# Editing a minibinder against an LTXXQ motif family protein

The target is an LTXXQ motif family protein from Flavobacteriaceae, possibly a single domain of it. The site combines a strand near its C-terminus, a hydrophobic helical patch and neighbouring basic residues.

Target sequence: MKLQYLNFLLLGFLFLAPVDINAQDPYLQTENKTAEEIAIALTRDYQAELGMTVEQGSKFRQKVEEFQIRRQKIDKMDLPMPEKMVLMKKLSRQETAEIANILTNPQLRAYKRLKRSMQPEQVTIN

Starting 90-residue minibinder: MRKKLKLTKEVVEEIIEIFERVLKKYGLSDGKYRKYSNKDIPIYASLSYEEDEDKIVLQYSSDDESAWDFFYEIMKEFEEYLEKIEEELQ

Structure prediction before any mutation:
């Protein structure tokens, strides 16, 4: 038994505590939201950086919502985690390809740079 | 088909140990799971326990193919452990 990882017990803020949502890691909060809520929040955050038009923002939100539904579906599948990771990677590439049809080239470059911090990948360990 | 396992204290502790062991193998073992140890390439990985839903979540950011081996290995190690304990509970 390896209870010597006292970081579980003595540093419980990292493990025994509920997810900390003091806006230090906004993407941890997205686990408990609908895909629509997640897409709205992501679009707002990206808009601050990309300067999208109203029309672009609407299309962006719809596309992000579509892919968030698909991410949530993959996470719930009865598949080994490495297979889920491969599917999530492929889905992220498809999302970028479809977002490219909505954004100008400068906006798309900024979107790609921001994606790693705005949309970290996530899998549940069951 | 795998059933959802109950996250006992022992299961949770072993998952953390696996995470930390693989981090150490890749030079990420300083207790900062977001550490970028091998290059200027940003790598993010965080393990969190959500007590309300009794689940552990691995969050990771991968913009670079060079991080693939690390993420793949950690998930493979988790999966092998979970399969082992699932068989033991049969």
């Amino acid at each position: 038994m390896k209870l010597q990882y006292l970081n579980f017990l003595l540093l419980g803020f990292l493990f025994l505590a509920p997810v900390d949502i003091n806006a230090q890691d906004p993407y941890l909060q997205t686990e408990n939201k609908t895909a629509e809520e997640i897409a709205i929040a992501l679009t707002r955050d990206y808009q601050a950086e990309l300067g999208m038009t109203v029309e672009q923002g609407s299309k962006f939100r719809q596309k992000v919502e579509e892919f968030q539904i698909r991410r949530q579906k993959i996470d719930k599948m009865d598949l080994p985690m490495p297979e889920k990771m491969v599917l999530m990677k492929k889905l992220s590439r498809q999302e970028t390809a479809e977002i490219a049809n909505i954004l100008t080239n400068p906006q798309l470059r900024a979107y790609k740079r921001l994606k790693r911090s705005m949309q970290p990948e996530q899998v549940t360990i069951n | 088909m795998r059933k959802k396992l109950k996250l006992t204290k022992e299961v949770v502790e072993e998952i953390i140990e696996i995470f930390e062991r693989v981090l150490k193998k890749y030079g990420l073992s300083d207790g900062k799971y977001r550490k970028y140890s091998n290059k200027d390439i940003p790598i993010y990985a965080s393990l969190s326990y959500e007590e309300d839903e009794d689940k552990i979540v691995l969050q990771y950011s991968s913009d670079d193919e060079s991080a693939w081996d690390f993420f793949y290995e950690i998930m493979k190690e988790f999966e092998e452990y979970l399969e082992k304990i699932e068989e033991e509970l049969q």

Binder strand 3 pairs with the target strand from Glu121 to Ile125, while binder helix 2 covers target Met81, Pro82 and Met85. All structures and binding effects described here are computed, not measured. Each step modifies the baseline, the best design so far. Edited residues always belong to the binder, and the partners they contact to the target.

## Step 1

Glu10→Ser, Glu17→Gln and Glu20→Lys alter helix 1 positions without steady contacts, while Tyr72→Asn removes a helix 2 ring resting on Pro82 and Met85. By the model, the variant is less likely to bind. Asn72 holds neither contact, a plausible cause, though the edits are not separated.

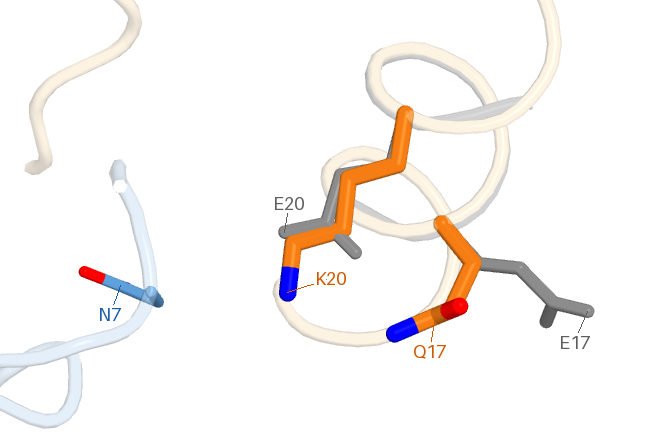
Glu20→Lys and Glu17→Gln near target Asn7, with old side chains gray, new ones orange and target residues blue. In every panel, a dashed line is a polar contact in that particular model; a bond that most other predictions lack is treated as absent in the text.

## Step 2

Tyr60→Val replaces a strand 3 residue touching Met85, Glu121, Gln122 and Val123, and Phe78→Asn a helix 2 residue touching Met81 and Ile125. Predicted binding becomes far less likely. No reliable pose emerges, perhaps because losing both rings removes too much hydrophobic surface.

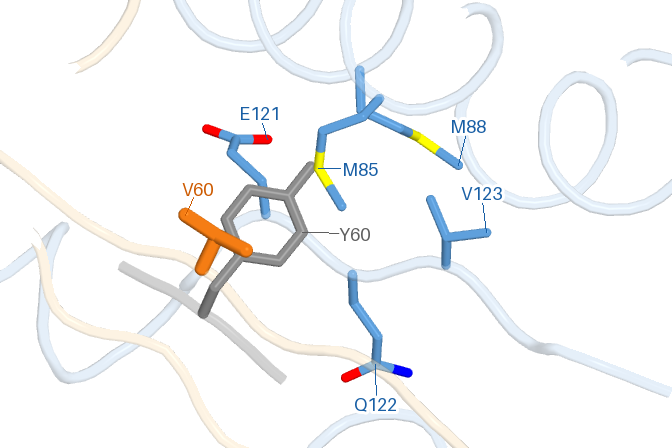
Tyr60→Val with target Met85, Met88, Glu121 and Val123.

## Step 3

Two loop residues change: Met1→Ser, which lies against Asp78, and Ser62→Gln, which has no stable partner. The model finds this design more likely to bind, and it becomes the baseline. Ser1 only grazes Asp78, but Gln62 hydrogen-bonds to Arg71, Ser92, Lys115 and the Gln119 backbone. The longer amide's reach into this polar pocket probably contributes.

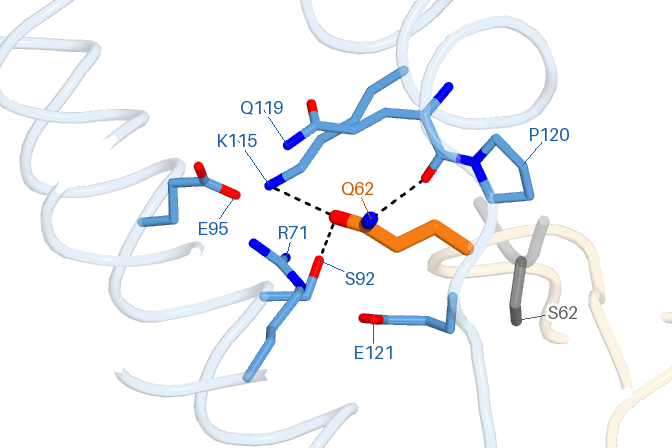
Ser62→Gln with target Arg71, Ser92, Lys115 and Gln119.

## Step 4

Val57→Leu and Tyr60→Ile alter strand 3, where the valine meets Gln122 and the tyrosine meets Met85 and Glu121. The result is far less likely to bind, by the model. Both positions keep their partners and Leu57 adds Thr124, so local contacts explain little. The pose shifts, however, and binder Gln62 loses its bonds to Arg71 and Lys115.

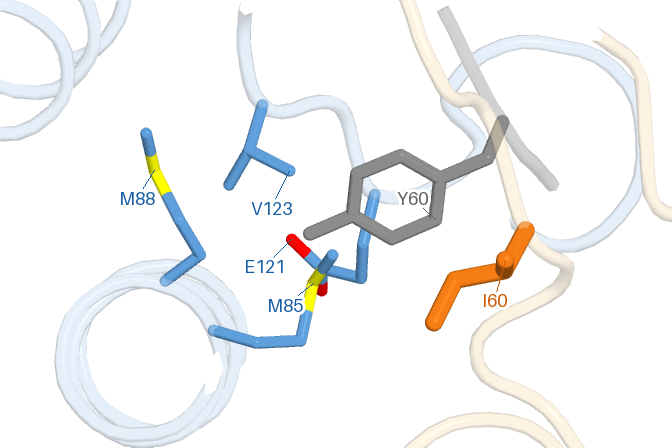
Tyr60→Ile with target Met85, Met88, Glu121 and Val123.

## Step 5

This step combines Ile15→Val in helix 1, Ser46→Leu in strand 2, Tyr60→Gln and the loop edit Asp63→Tyr. Beforehand, Ile15 touches Ile125, Ser46 has no partner, Tyr60 meets Met85 and Glu121, and Asp63 hydrogen-bonds to Ser92. The modelled likelihood of binding falls sharply. Leu46 reaches Tyr27 and Tyr63 reaches Arg116, but Val15 nearly leaves Ile125 and Gln60 keeps only its backbone bond. Lost hydrophobic packing may outweigh the gains.

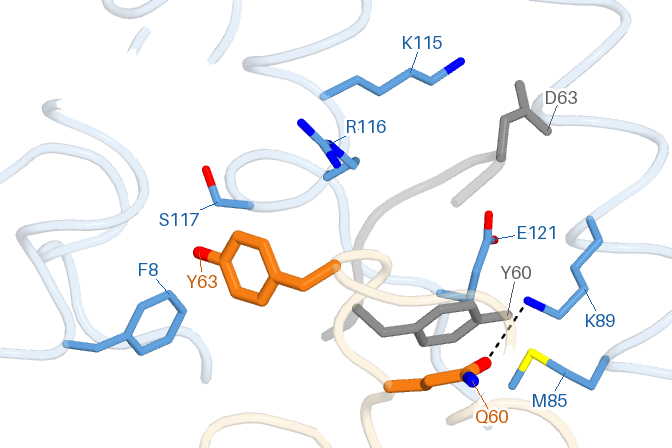
Tyr60→Gln and Asp63→Tyr with target Met85, Arg116 and Glu121.

## Step 6

Tyr33→Val changes a loop residue with no lasting contact, and Tyr60→Leu replaces the ring against Met85 and Glu121. Binding is again far less likely in the model. Leu60 retains the backbone bond to Glu121 but loses the packing, suggesting that hydrophobicity cannot substitute for tyrosine's shape.

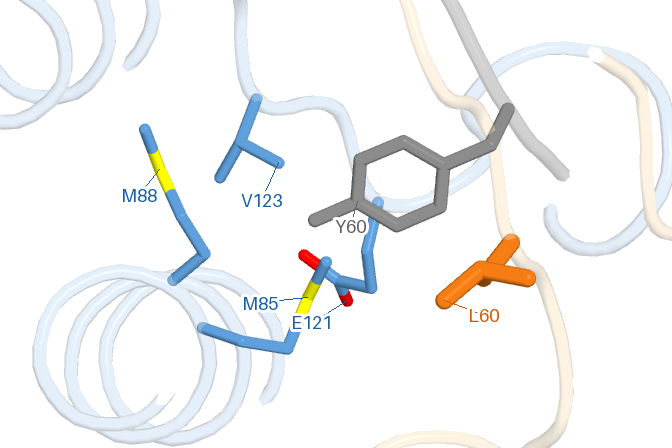
Tyr60→Leu with target Met85, Met88, Glu121 and Val123.

## Step 7

Gln62→Ala and Asp63→Ala truncate the loop residues that bond to the polar pocket and to Ser92, respectively. The model rates this variant less likely to bind. Ala62 merely brushes Arg116, and Ala63 rests against it. Methyl groups cannot hydrogen-bond, which probably suits this polar region poorly.

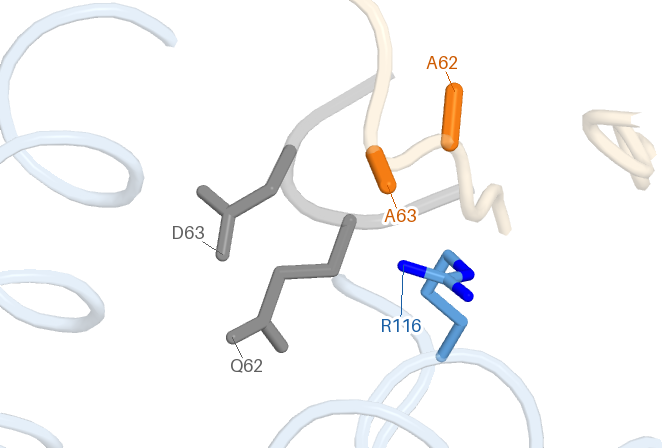
Gln62→Ala and Asp63→Ala with target Arg116.

## Step 8

Lys4→Pro in a loop, Lys35→Asn in strand 1, and Pro42→Asp and Ile43→Leu in strand 2 all replace residues without steady contacts. Together they make predicted binding more likely and are carried forward. The Asp42 backbone hydrogen-bonds to Arg116, which Leu43 skims, and binder Tyr60 regains Val123. Removing a strand proline may let the binder settle better, but no edit is isolated.

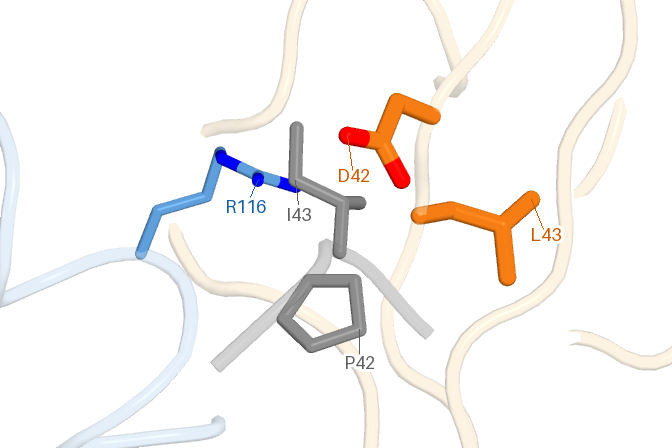
Pro42→Asp and Ile43→Leu with target Arg116.

## Step 9

Glu13→Asp in helix 1 and Tyr33→Gly affect noncontacting positions. Gln59→Leu replaces a strand 3 residue that touches Pro120 and hydrogen-bonds to Tyr27 and Gln122, while Gln62→Ala removes the pocket amide. This combination is less likely to bind, by the model. Asp13 grazes Leu14 and Phe15, Leu59 lies against Tyr27 and Gln122, and Ala62 scarcely reaches Arg116. As in step 7, lost polarity at position 62 is a possible cause.

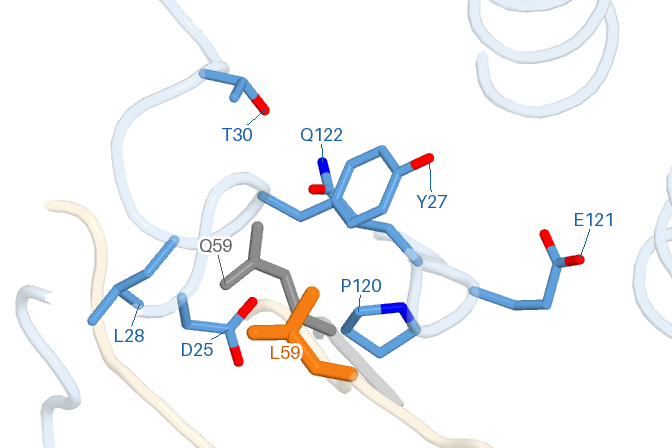
Gln59→Leu with target Tyr27, Pro120 and Gln122.

## Step 10

Val57→Thr alters the contact with Gln122, and Met75→Phe the helix 2 residue nestled among Met81, Pro82, Met85 and Val123. The computed chance of binding drops. Both keep their partners, but the pose moves, so flexible methionine may fit better than a rigid ring, or threonine may be unfavourable.

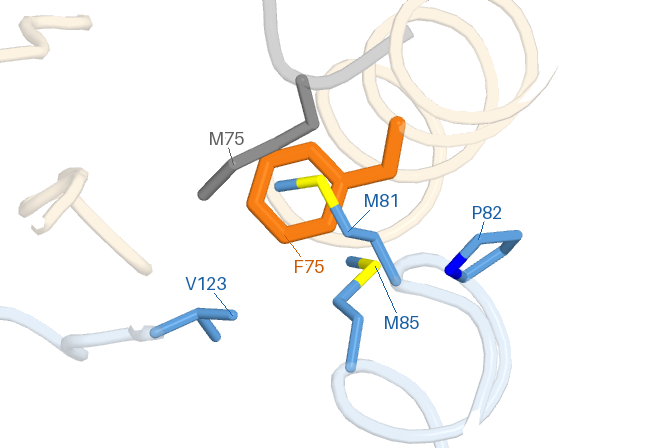
Met75→Phe with target Met81, Pro82, Met85 and Val123.

## Step 11

Gln59→Leu, facing Tyr27, Pro120 and Gln122, now accompanies Phe71→Ile, where helix 2 touches Met85. The model finds binding about as likely as before, and the baseline stays. Leu59 keeps only Gln122, while Ile71 still meets Met85. Both appear tolerated, although opposing effects could cancel.

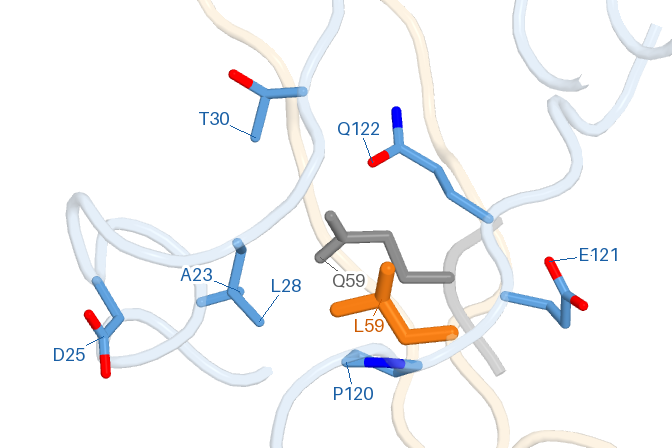
Gln59→Leu with target Leu28, Pro120 and Gln122.

## Step 12

Glu20→Gln and the strand 2 edit Tyr49→Phe change residues without partners. Asp64→Trp removes a loop salt bridge to Arg116, and Tyr72→Asn the ring on Pro82 and Met85. By the model, binding is far less likely. Phe49 brushes Asp25, Trp64 leans on Arg116, and Asn72 retains only Met85. The lost charge pair and reduced packing may both matter.

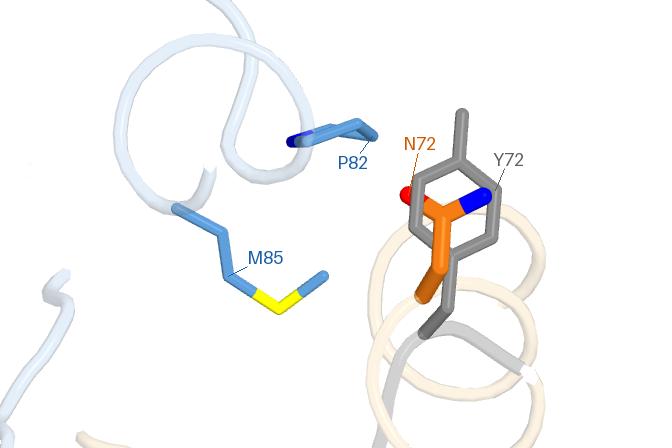
Tyr72→Asn with target Pro82 and Met85.

## Step 13

Arg2→Gln replaces a loop residue bonded to the Asn126 backbone, and Phe71→Glu the ring against Met85. The design is predicted to be far less likely to bind. Gln2 only skims Asp78, while Glu71 keeps Met85 and forms a salt bridge with Lys89. Placing a charge against the hydrophobic patch may cost more than that bridge returns.

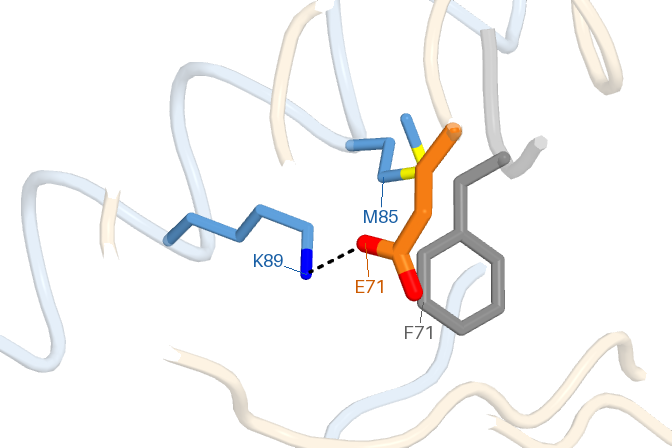
Phe71→Glu with target Met85 and Lys89.

## Step 14

Arg34→Gly removes a loop salt bridge to Asp25, and Gln62→Ser shortens the residue in the polar pocket. The modelled likelihood of binding is essentially unchanged, and the baseline is retained. Gly34 has no partner and Ser62 hardly reaches Arg116, but binder Leu58 gains packing against Val123 and Ile125. This may compensate, and the pocket bonds appear dispensable here.

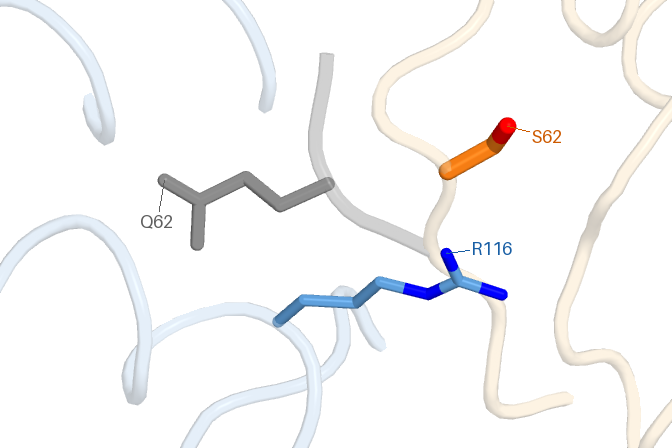
Gln62→Ser with target Arg116.

## Step 15

In strand 3, Lys55→Ser replaces a residue that pairs with Glu31 and touches Thr124, while Gln59→Leu again replaces the amide facing Tyr27, Pro120 and Gln122. This design is more likely to bind, by the model, and becomes the baseline. Ser55 touches Asn126, and Leu59 packs against all the amide's former partners. Because Leu59 brings no evident gain in steps 9 and 11, the benefit may depend on Ser55 or the pairing.

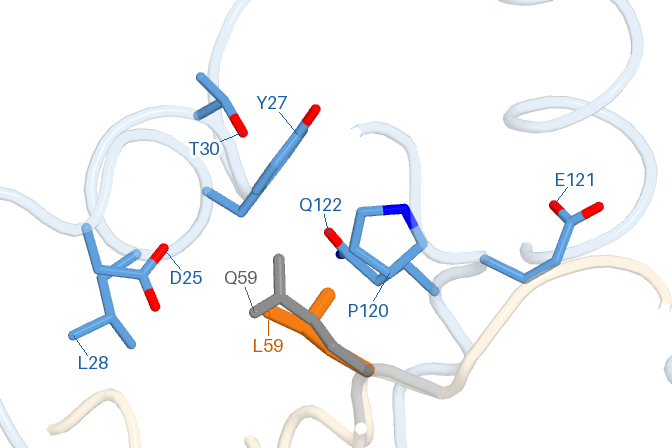
Gln59→Leu with target Tyr27, Pro120 and Gln122.

## Step 16

Leu5→Val changes a loop residue whose backbone bonds to Asn126, and Trp68→Phe shrinks the helix 2 ring spanning Met85, Val86 and Lys89. Predicted binding becomes less likely. Val5 preserves its bond, but Phe68 loses Val86, suggesting that the smaller ring covers the patch less well.

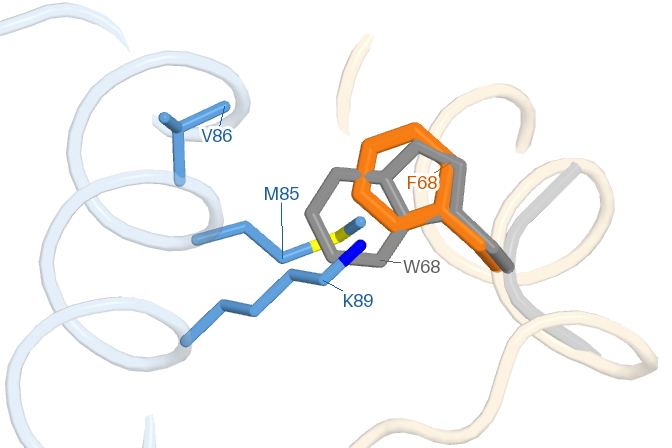
Trp68→Phe with target Met85, Val86 and Lys89.

## Step 17

Val57→Thr, beside Gln122, joins Trp68→Phe, over Met85, Val86 and Lys89. The model judges this variant less likely to bind. Those contacts survive and Thr57 adds a hydrogen bond to Thr124, so they do not explain the decline. The shifted pose, in which binder Gln62 loses Arg71, may contribute.

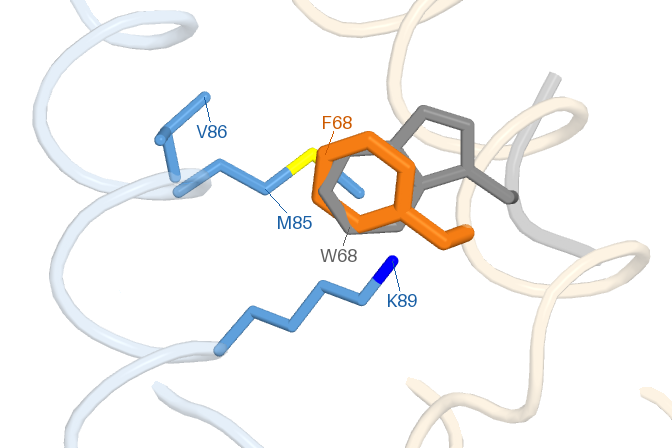
Trp68→Phe with target Met85, Val86 and Lys89.

## Final design and target preferences

The best design comes from step 15 and is far more likely to bind than the start, by the model. It carries Met1→Ser, Lys4→Pro, Lys35→Asn, Pro42→Asp, Ile43→Leu, Lys55→Ser, Gln59→Leu and Ser62→Gln.

Final sequence: SRKPLKLTKEVVEEIIEIFERVLKKYGLSDGKYRNYSNKDIDLYASLSYEEDEDSIVLLYSQDDESAWDFFYEIMKEFEEYLEKIEEELQ

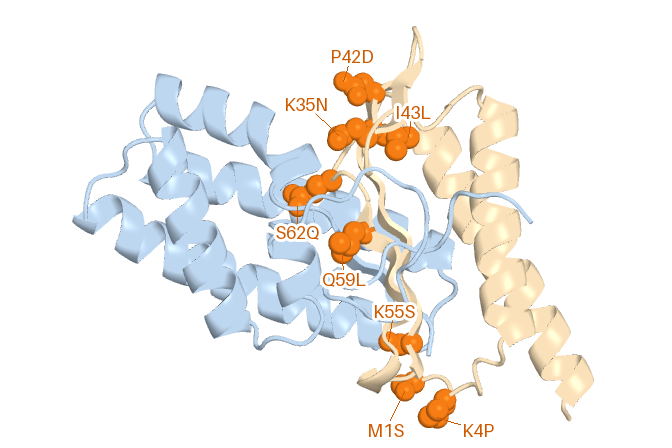
The final complex, with the target pale blue, the binder pale orange and changed side chains as orange spheres.

The predictions favour a binder strand whose positions 56, 58 and 60 pair with the backbone of target Ile125, Val123 and Glu121, with Ser55 and Leu59 together alongside. Over the target's methionine patch, they favour large aromatic or hydrophobic side chains: binder Tyr60, Trp68, Phe71, Tyr72, Met75 and Phe78. Facing the basic region, they favour a polar residue at binder position 62 and aspartates at 63 and 64.

The predictions argue most consistently against replacing binder Tyr60. Alanine at 62, glutamate at 71, asparagine at 72, phenylalanine at 68 and threonine at 57 also look best avoided, although each is tested only alongside other edits.